# Mutating a minibinder against a bacterial CoA-binding domain-containing protein

Target sequence: MNEELAMKRVFEDAKTVAVVGLSVSEDRPSYMVAKYLQNRGFTIIPVNPKATEILGEKCYGSLAEIDIPIDIVTIFRRSDYVLPIVEEAIEKGVKAIWMQFGVVNEQAYQTAKNAGVEVFMDKCIKIDYHRTTTQIR

Starting binder sequence: DEEELEDFVDTLRYYLAEWREEGRDKEEARRLVDKFFRILDEEFGAENEELRRLIERFRAEMEEELERF

Predicted starting complex, target first:
């Protein structure tokens, strides 16, 4: 299956994106990426245990605390923290998981694959969104 | 177009600034830069000489940023 086609299908169906490790600081890639997606019409669900609101949205301490539907999870956490986050995302029934640039965890990747969840590792959701939504043939 | 290309490059700038602050090594950062410019070449590079020149200019900028690692 072409990875870009899988991404395109995910973006066509998705409305909500949980951003795990979303910084309060505007000069961080997590914030810039989240703001980009928000401007594209996605509902951002910030996940950061040290904040109460980011980008005008209620911020949650973990994925487990989120009671609304989550379509996509994107992860800006260090690679050794990723496996439990992926396990929580799978439990929430998400459509897809992004591990952002520099986030590489083979066990987490295989866990998502084995659960039948689309998973993209060491990739940036902003870049992938642009590539799949502006390359219309 | 140029605005979209610059927006992509800004993404890389944000990552490199963060990675330098986090103490990631230069080789890891170089791999990101190389991957990123492969993406830029695929997205913008083949059909527009102005965009190709702009990509080359940004590549030189990123080489300077890598020296700060």
């Amino acid at each position: 299956m072409n990875e870009e086609l899988a991404m395109k299908r995910v973006f066509e169906d998705a409305k909500t994106v949980a951003v795990v490790g979303l910084s309060v600081s505007e000069d961080r890639p997590s914030y810039m990426v989240a703001k980009y997606l928000q401007n594209r019409g996605f509902t951002i669900i910030p996940v950061n245990p040290k904040a109460t609101e980011i980008l005008g949205e209620k911020c949650y301490g973990s994925l487990a605390e989120i009671d609304i539907p989550i379509d996509i999870v994107t992860i800006f956490r260090r690679s050794d923290y990723v496996l439990p986050i992926v396990e929580e995302a799978i439990e929430k029934g998400v459509k897809a998981i992004w591990m952002q640039f520099g986030v590489v965890n083979e066990q987490a990747y295989q866990t998502a694959k084995n659960a039948g969840v689309e998973v993209f590792m060491d990739k940036c959701i902003k870049i992938d969104y642009h590539r799949t939504t502006t390359q219309i043939r | 177009d140029e605005e979209e290309l610059e927006d992509f490059v800004d993404t890389l700038r944000y990552y490199l600034a963060e990675w330098r602050e986090e103490g990631r090594d230069k080789e890891e950062a170089r791999r990101l830069v190389d991957k990123f410019f492969r993406i830029l070449d695929e997205e913008f590079g083949a059909e527009n000489e102005e965009l190709r020149r702009l990509i080359e200019r940004f590549r030189a900028e990123m080489e300077e940023e890598l020296e700060r690692f």

Every structure and every effect on binding described here is a computational prediction, not a measurement.

## Charged edges and the aromatic center

Do E18M and E43I together improve the starting binder's predicted affinity?

Result: No, predicted affinity drops. The binder's Glu18, on helix 1, and Glu43, on helix 2, form salt bridges with the target's Arg28 and Arg131. Met18 still rests against Arg28, while Ile43 shifts to the target's His130. Neither can pair with a positive charge, which may matter at one or both sites. The starting design remains the running best.

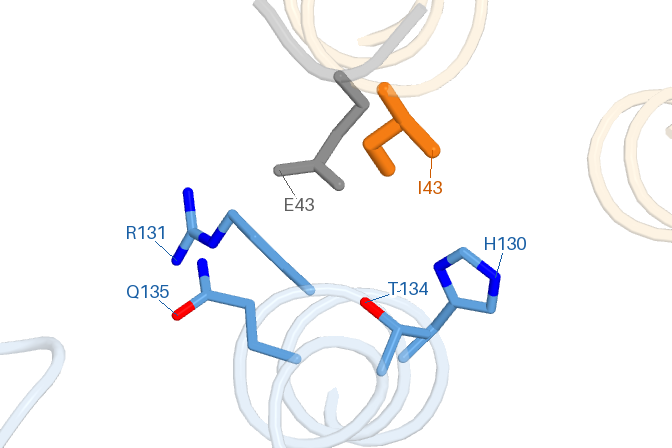
E43I near the target's His130 and Arg131, with the old side chain gray, the new one orange and target residues blue. Here and below, any dashes link polar atoms that lie close in one sampled model; the discussion ignores those that don't recur across predictions.

If Y15L, R24V and F36A went into the binder, would the modelled complex be more or less stable?

Result: Much less stable, in the model. The binder's Tyr15 and Phe36 both lie against the target's Phe101. Leu15 reaches only the target's Pro29, Ala36 scarcely meets Phe101, and Val24, in the loop, gives up a faint contact with the target's Gly102. Removing both rings at once probably leaves this hydrophobic patch poorly covered.

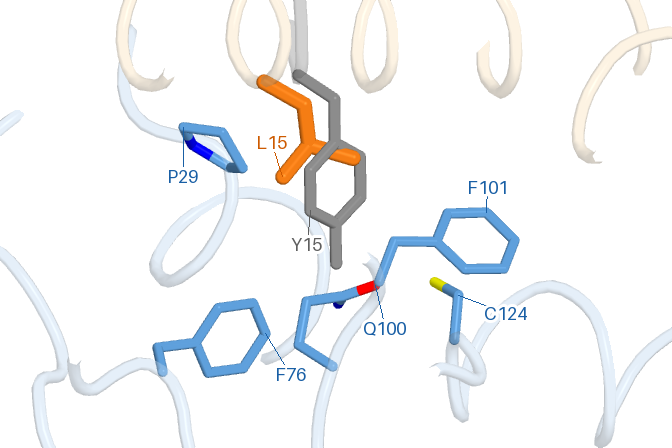
Y15L with the target's Pro29, Gln100 and Phe101.

What is the predicted binding outcome of F8H, Y15F and F36Y?

Result: A large predicted reduction. The binder's His8 keeps Phe8's contacts with the target's Ile127 and His130, and Tyr36 keeps those of Phe36. Phe15 stays in place but cannot make Tyr15's hydrogen bond to the target's Gln100. So much packing survives that the contacts hardly explain the drop, though polar groups at 8 and 36 may sit badly against Ile127.

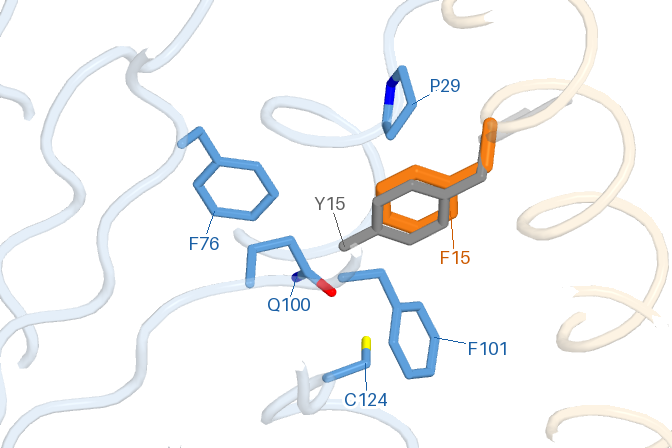
Y15F beside the target's Pro29, Gln100 and Phe101.

Is the mutant with E42W and E43S predicted to bind more strongly or more weakly than the running best?

Result: More weakly, by prediction. Both binder glutamates pair with the target's Arg131. Trp42 finds no lasting partner and Ser43 only grazes the arginine, whose packing with the binder's Ile39 also disappears. Arg131 appears to favor acidic neighbors.

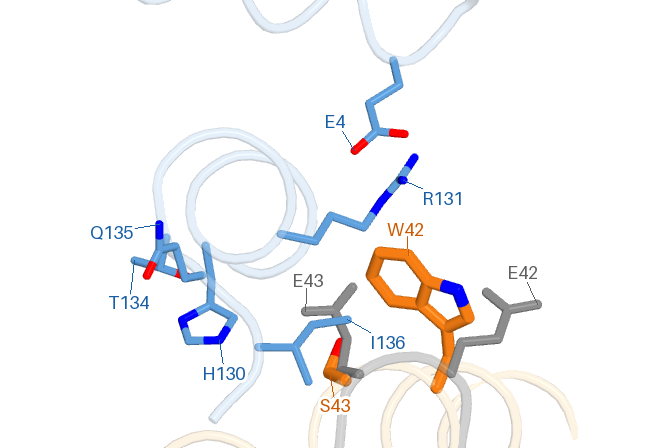
E42W and E43S near the target's His130 and Arg131.

Is predicted binding lost with D7E, Y14M and I39D?

Result: Yes, predicted binding declines sharply. The binder's Glu7 preserves Asp7's salt bridge to the target's Lys126, and Met14 keeps Tyr14's contacts except with the target's Arg28. Ile39 packs against the target's Ile127 and Arg131, whereas Asp39 holds neither. A charge in place of that hydrophobic side chain is a plausible cost, though it is not tested alone.

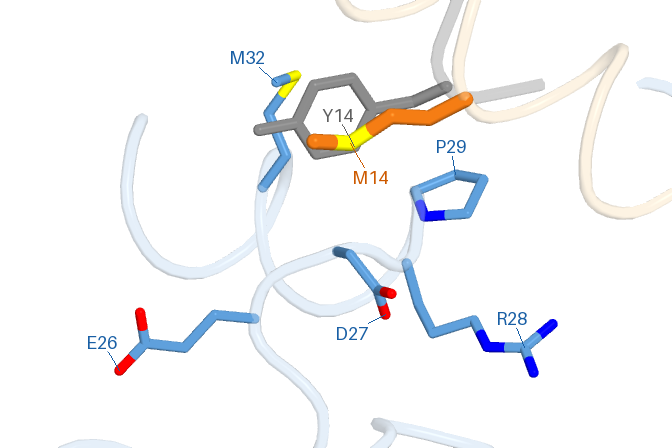
Y14M beside the target's Asp27, Arg28, Pro29 and Met32.

## Around the target's Phe101

Do W19F and R24F raise the binder's predicted affinity?

Result: No, predicted affinity is steady. The binder's Phe19 covers the target's Phe101 and Gly102 as Trp19 does, suggesting that a smaller ring suffices. Phe24 settles on Gly102, and the binder's Tyr15 gains the target's Phe76 and Cys124, but with no net benefit. The starting design is still the running best.

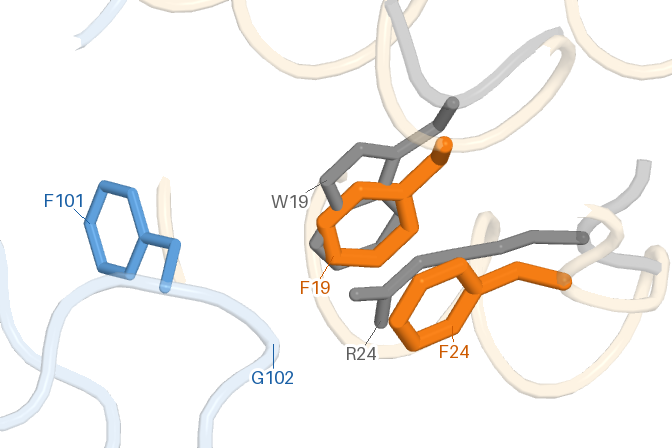
W19F and R24F with the target's Phe101 and Gly102.

With W19I and F36V in the binder, would the modelled complex be more or less stable?

Result: More stable, in the model. Both side chains actually touch less: Ile19 loses Trp19's hold on the target, and Val36 keeps the target's Phe101 but not Ile127. Elsewhere, the binder's Tyr15 reaches the target's Phe76 and Cys124, and its Glu22 pairs with the target's Arg28. Less bulk may let the helices seat better, although the previous mutant makes the same Tyr15 contacts without gaining. Both mutations are carried forward in the new running best.

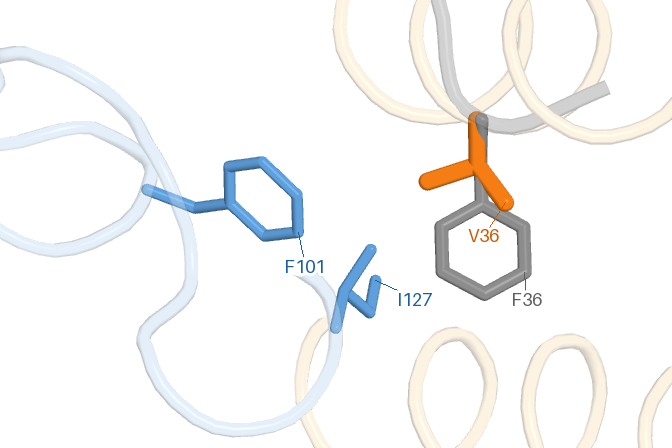
F36V beside the target's Phe101 and Ile127.

What do L32V and K35R do to predicted binding?

Result: A reduction is predicted. On binder helix 2, Val32 touches the target's Phe101 as Leu32 does. Arg35 retains Lys35's salt bridge and backbone hydrogen bond to the target's Asp122, but brings its charge near the target's Lys123. The contacts change little, so the cause is uncertain; these conservative swaps may simply fit less well.

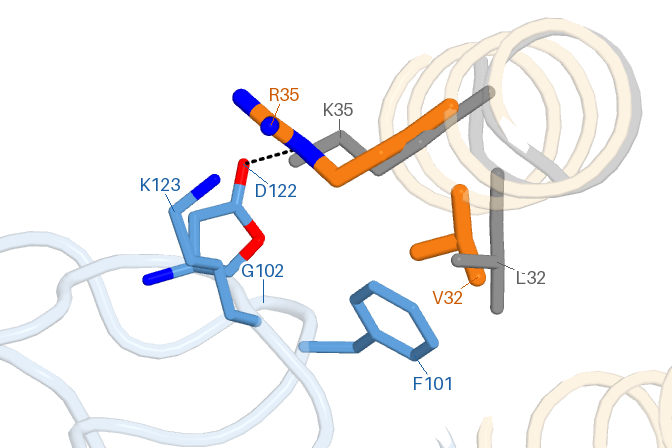
L32V and K35R with the target's Phe101, Asp122 and Lys123.

## Along the binder's two helices

Which better describes the mutant with E4I and D7W: a stronger predicted binder than the running best, or a weaker one?

Result: A weaker one, by prediction. The binder's Ile4 leaves the target's His130 for Ile136. Trp7 spreads across the target's Tyr36, Lys126, Ile127 and His130, but gives up Asp7's salt bridge to Lys126. The extra packing apparently cannot offset what is lost, which includes the contact of binder Ile39 with Ile127.

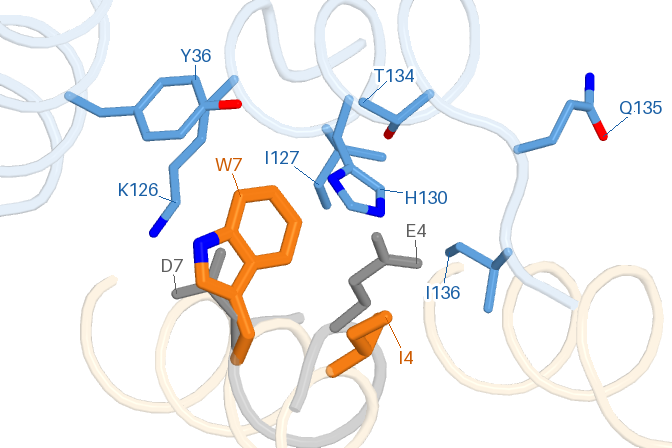
E4I and D7W near the target's Tyr36, Lys126, His130 and Ile136.

Does predicted binding suffer with T11L and E47H?

Result: Yes, predicted binding falls steeply. The binder's Thr11 hydrogen-bonds to the target's Lys126. Leu11 trades that bond for added packing on the target's Pro29 and Ile127, while the binder's Tyr15 loses the target's Phe76 and Cys124. Binder position 47 has no stable contact either way, so the likelier explanation is that position 11 needs a small, polar side chain.

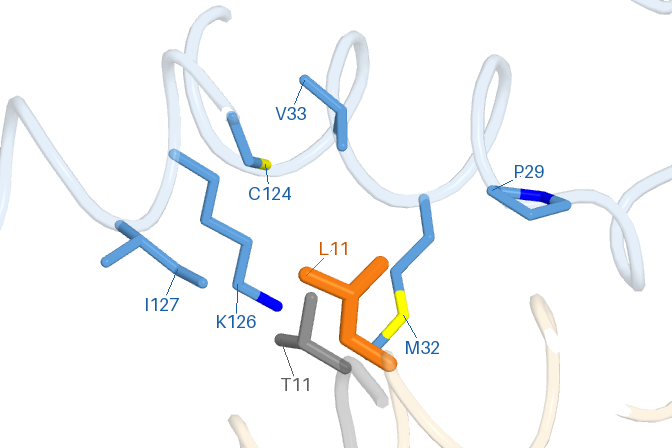
T11L among the target's Pro29, Met32, Lys126 and Ile127.

Is affinity predicted to improve with E28L, E42Q and F44I?

Result: No, predicted affinity drops. The binder's Leu28 makes firmer contact with the target's Gly102, and position 44 stays clear of the target. Neutral Gln42 loses the salt bridge to the target's Arg131, and the unchanged binder Glu43 lets go of it too. This again suggests that charge pairing at Arg131 matters.

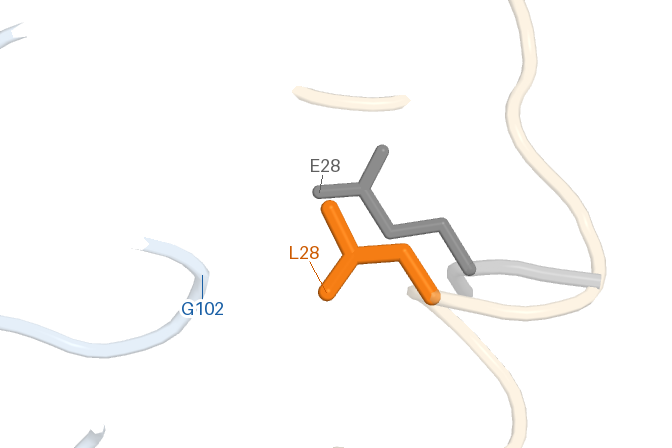
E28L next to the target's Gly102.

Would D1S, Y15F and I19F make the modelled complex more or less stable?

Result: More stable, in the model. The binder's Phe19 restores packing on the target's Phe101 and Gly102, and its Arg24 now hydrogen-bonds to the Gly102 backbone. Phe15 keeps the target's Pro29, Phe76, Phe101 and Cys124 without the hydrogen bond to Gln100, so that bond seems dispensable. Ser1, like Asp1, stays off the target. Fuller hydrophobic coverage may explain the gain, but no single mutation can be credited. All three join the running best.

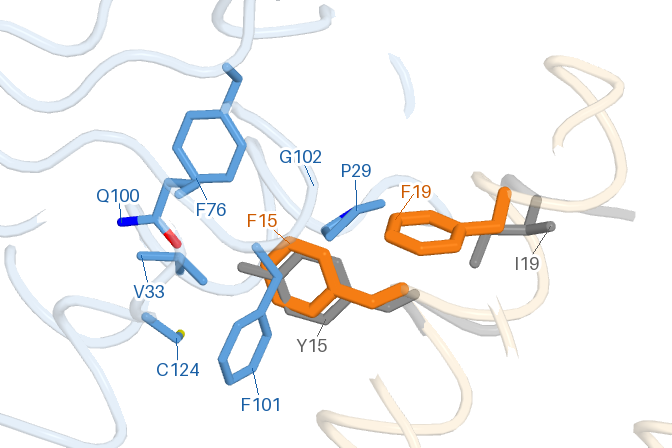
Y15F and I19F with the target's Pro29, Phe76, Phe101, Gly102 and Cys124.

## The target's charged side chains

What is the expected binding outcome of E22R and E43I?

Result: An expected reduction. The binder's Arg22 places a positive charge near the target's Arg28, where Glu22 has no stable contact in the running best. Ile43 still touches the target's Arg131 but cannot form Glu43's salt bridge. Both mutations plausibly worsen the charge match.

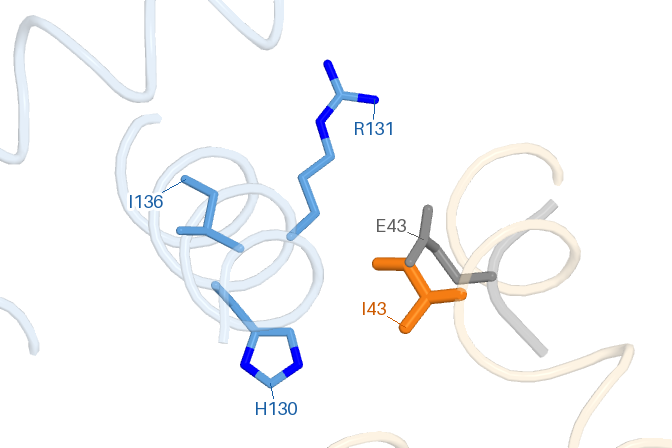
E43I beside the target's His130 and Arg131.

Is the mutant with E4D, D7N and E42P a stronger or a weaker predicted binder than the running best?

Result: A weaker predicted binder. Its Asp4 keeps Glu4's hydrogen bond to the target's His130. Asn7 reduces the salt bridge with the target's Lys126 to a hydrogen bond, and Pro42 abandons the target's Arg131. The lost charges may be responsible, and proline can also distort a helix.

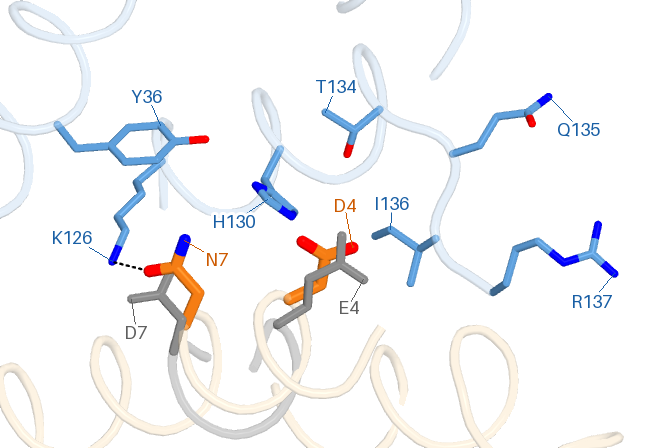
E4D and D7N near the target's Lys126 and His130.

Is binding expected to be lost with E18S, K35V and E43M?

Result: Yes, a decline is expected. The binder's Ser18 no longer pairs with the target's Arg28, Val35 loses the target's Asp122 and Phe101, and Met43 lies against the target's His130 and Arg131 without a salt bridge. The weakened charge pairing probably matters, though the sites need not contribute equally.

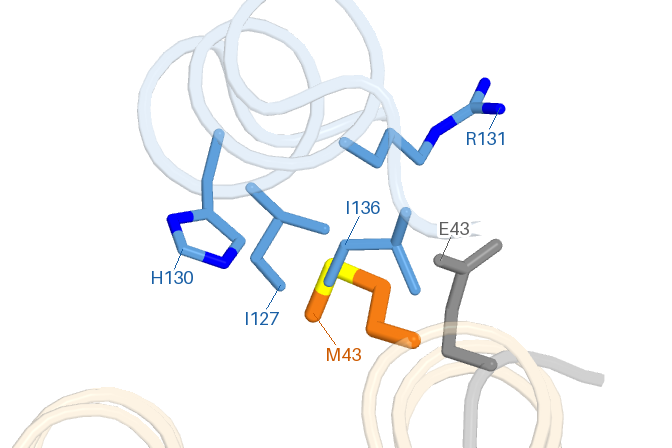
E43M with the target's His130 and Arg131.

Do F8H and K35R improve predicted affinity?

Result: No, predicted affinity falls. The binder's His8 keeps the target's Ile127 and His130 but loses Phe8's contact with Arg131. Arg35 still pairs with the target's Asp122, yet lacks Lys35's packing on Phe101. Each mutation also appears in an earlier unfavorable mutant, so either could be the poorer fit.

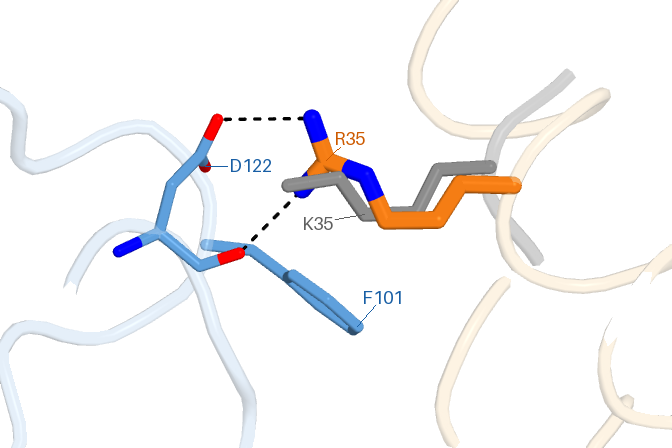
K35R beside the target's Phe101 and Asp122.

## The Gly102 loop and binder helix 1

If the binder carried F19Y and L32I, would the modelled complex be more or less stable?

Result: Less stable, in the model. The binder's Tyr19 hydrogen-bonds to the backbone of the target's Phe101 and Gly102 in place of Phe19's packing, and its Arg24 no longer packs on Gly102. Ile32 still meets Phe101. The hydroxyl may disturb the fit, or position 32 may prefer leucine, since valine there also accompanies a loss.

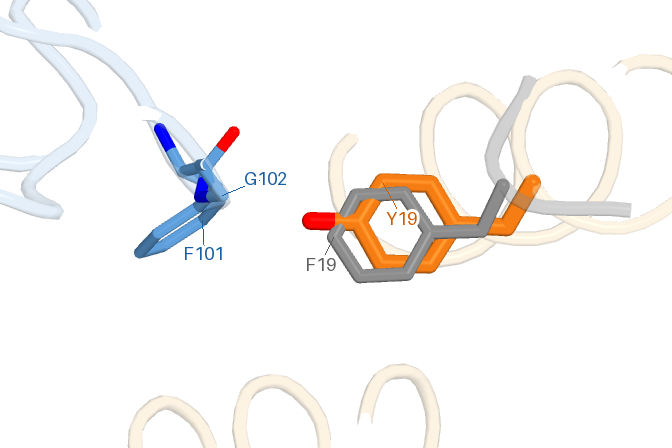
F19Y with the target's Phe101 and Gly102.

What happens to predicted binding with E4K and E18L?

Result: No meaningful shift is predicted. The binder's Lys4 stays against the target's His130 without Glu4's hydrogen bond, and Leu18 stays on the target's Pro29 without Glu18's salt bridge to Arg28. Neither polar link seems essential, which points toward the accompanying mutations in earlier losses involving these positions. The running best is unchanged.

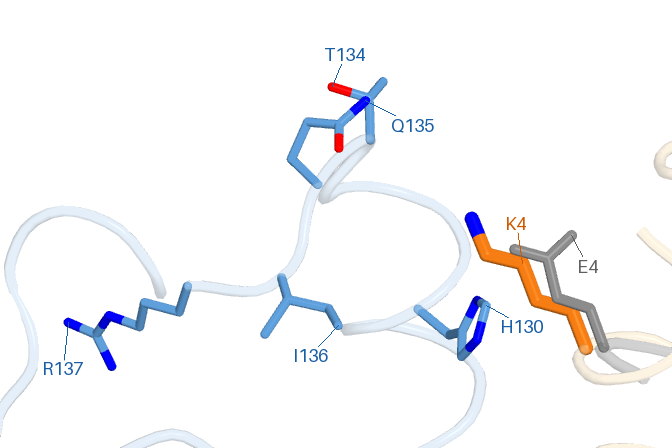
E4K near the target's His130 and Ile136.

## What this target wants from a binder

The best design overall carries D1S, Y15F, W19F and F36V. It is predicted to bind far better than the starting design, with a confidently modelled interface.

Final binder sequence: SEEELEDFVDTLRYFLAEFREEGRDKEEARRLVDKVFRILDEEFGAENEELRRLIERFRAEMEEELERF

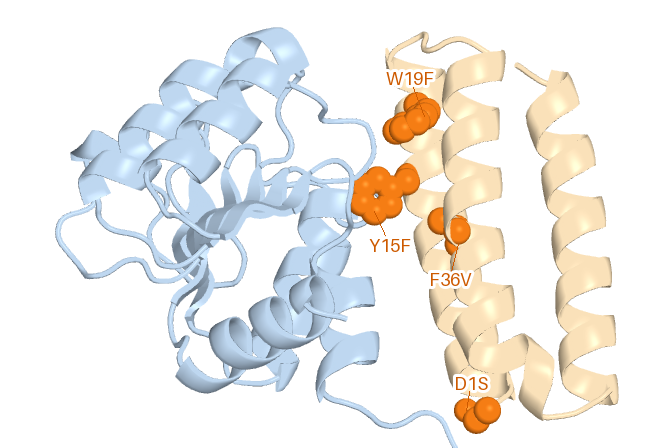
The final complex, with the target pale blue, the binder pale orange and side chains that differ from the start as orange spheres.

Every mutant combines mutations, so preferences at single positions are inferences. The predictions favor a hydrophobic center: binder Phe15 against the target's Pro29, Phe76, Phe101 and Cys124, with binder Phe19, Leu32 and a compact Val36 around Phe101. They also favor binder Phe8 and Ile39 on the target's Ile127, and binder Tyr14 over the target's Pro29 and Met32.

Around that center, they favor matched polar partners: binder Asp7 and Thr11 for the target's Lys126, binder Lys35 for the target's Asp122, and binder Glu42 and Glu43 for the target's Arg131. Binder positions 4 and 18 look more tolerant.

The changes to avoid, by these predictions, are removing the acids facing Lys126 or Arg131, placing a positive charge beside the target's Arg28, enlarging binder position 11, making binder positions 8 or 39 polar, and shrinking binder positions 15 and 36 together.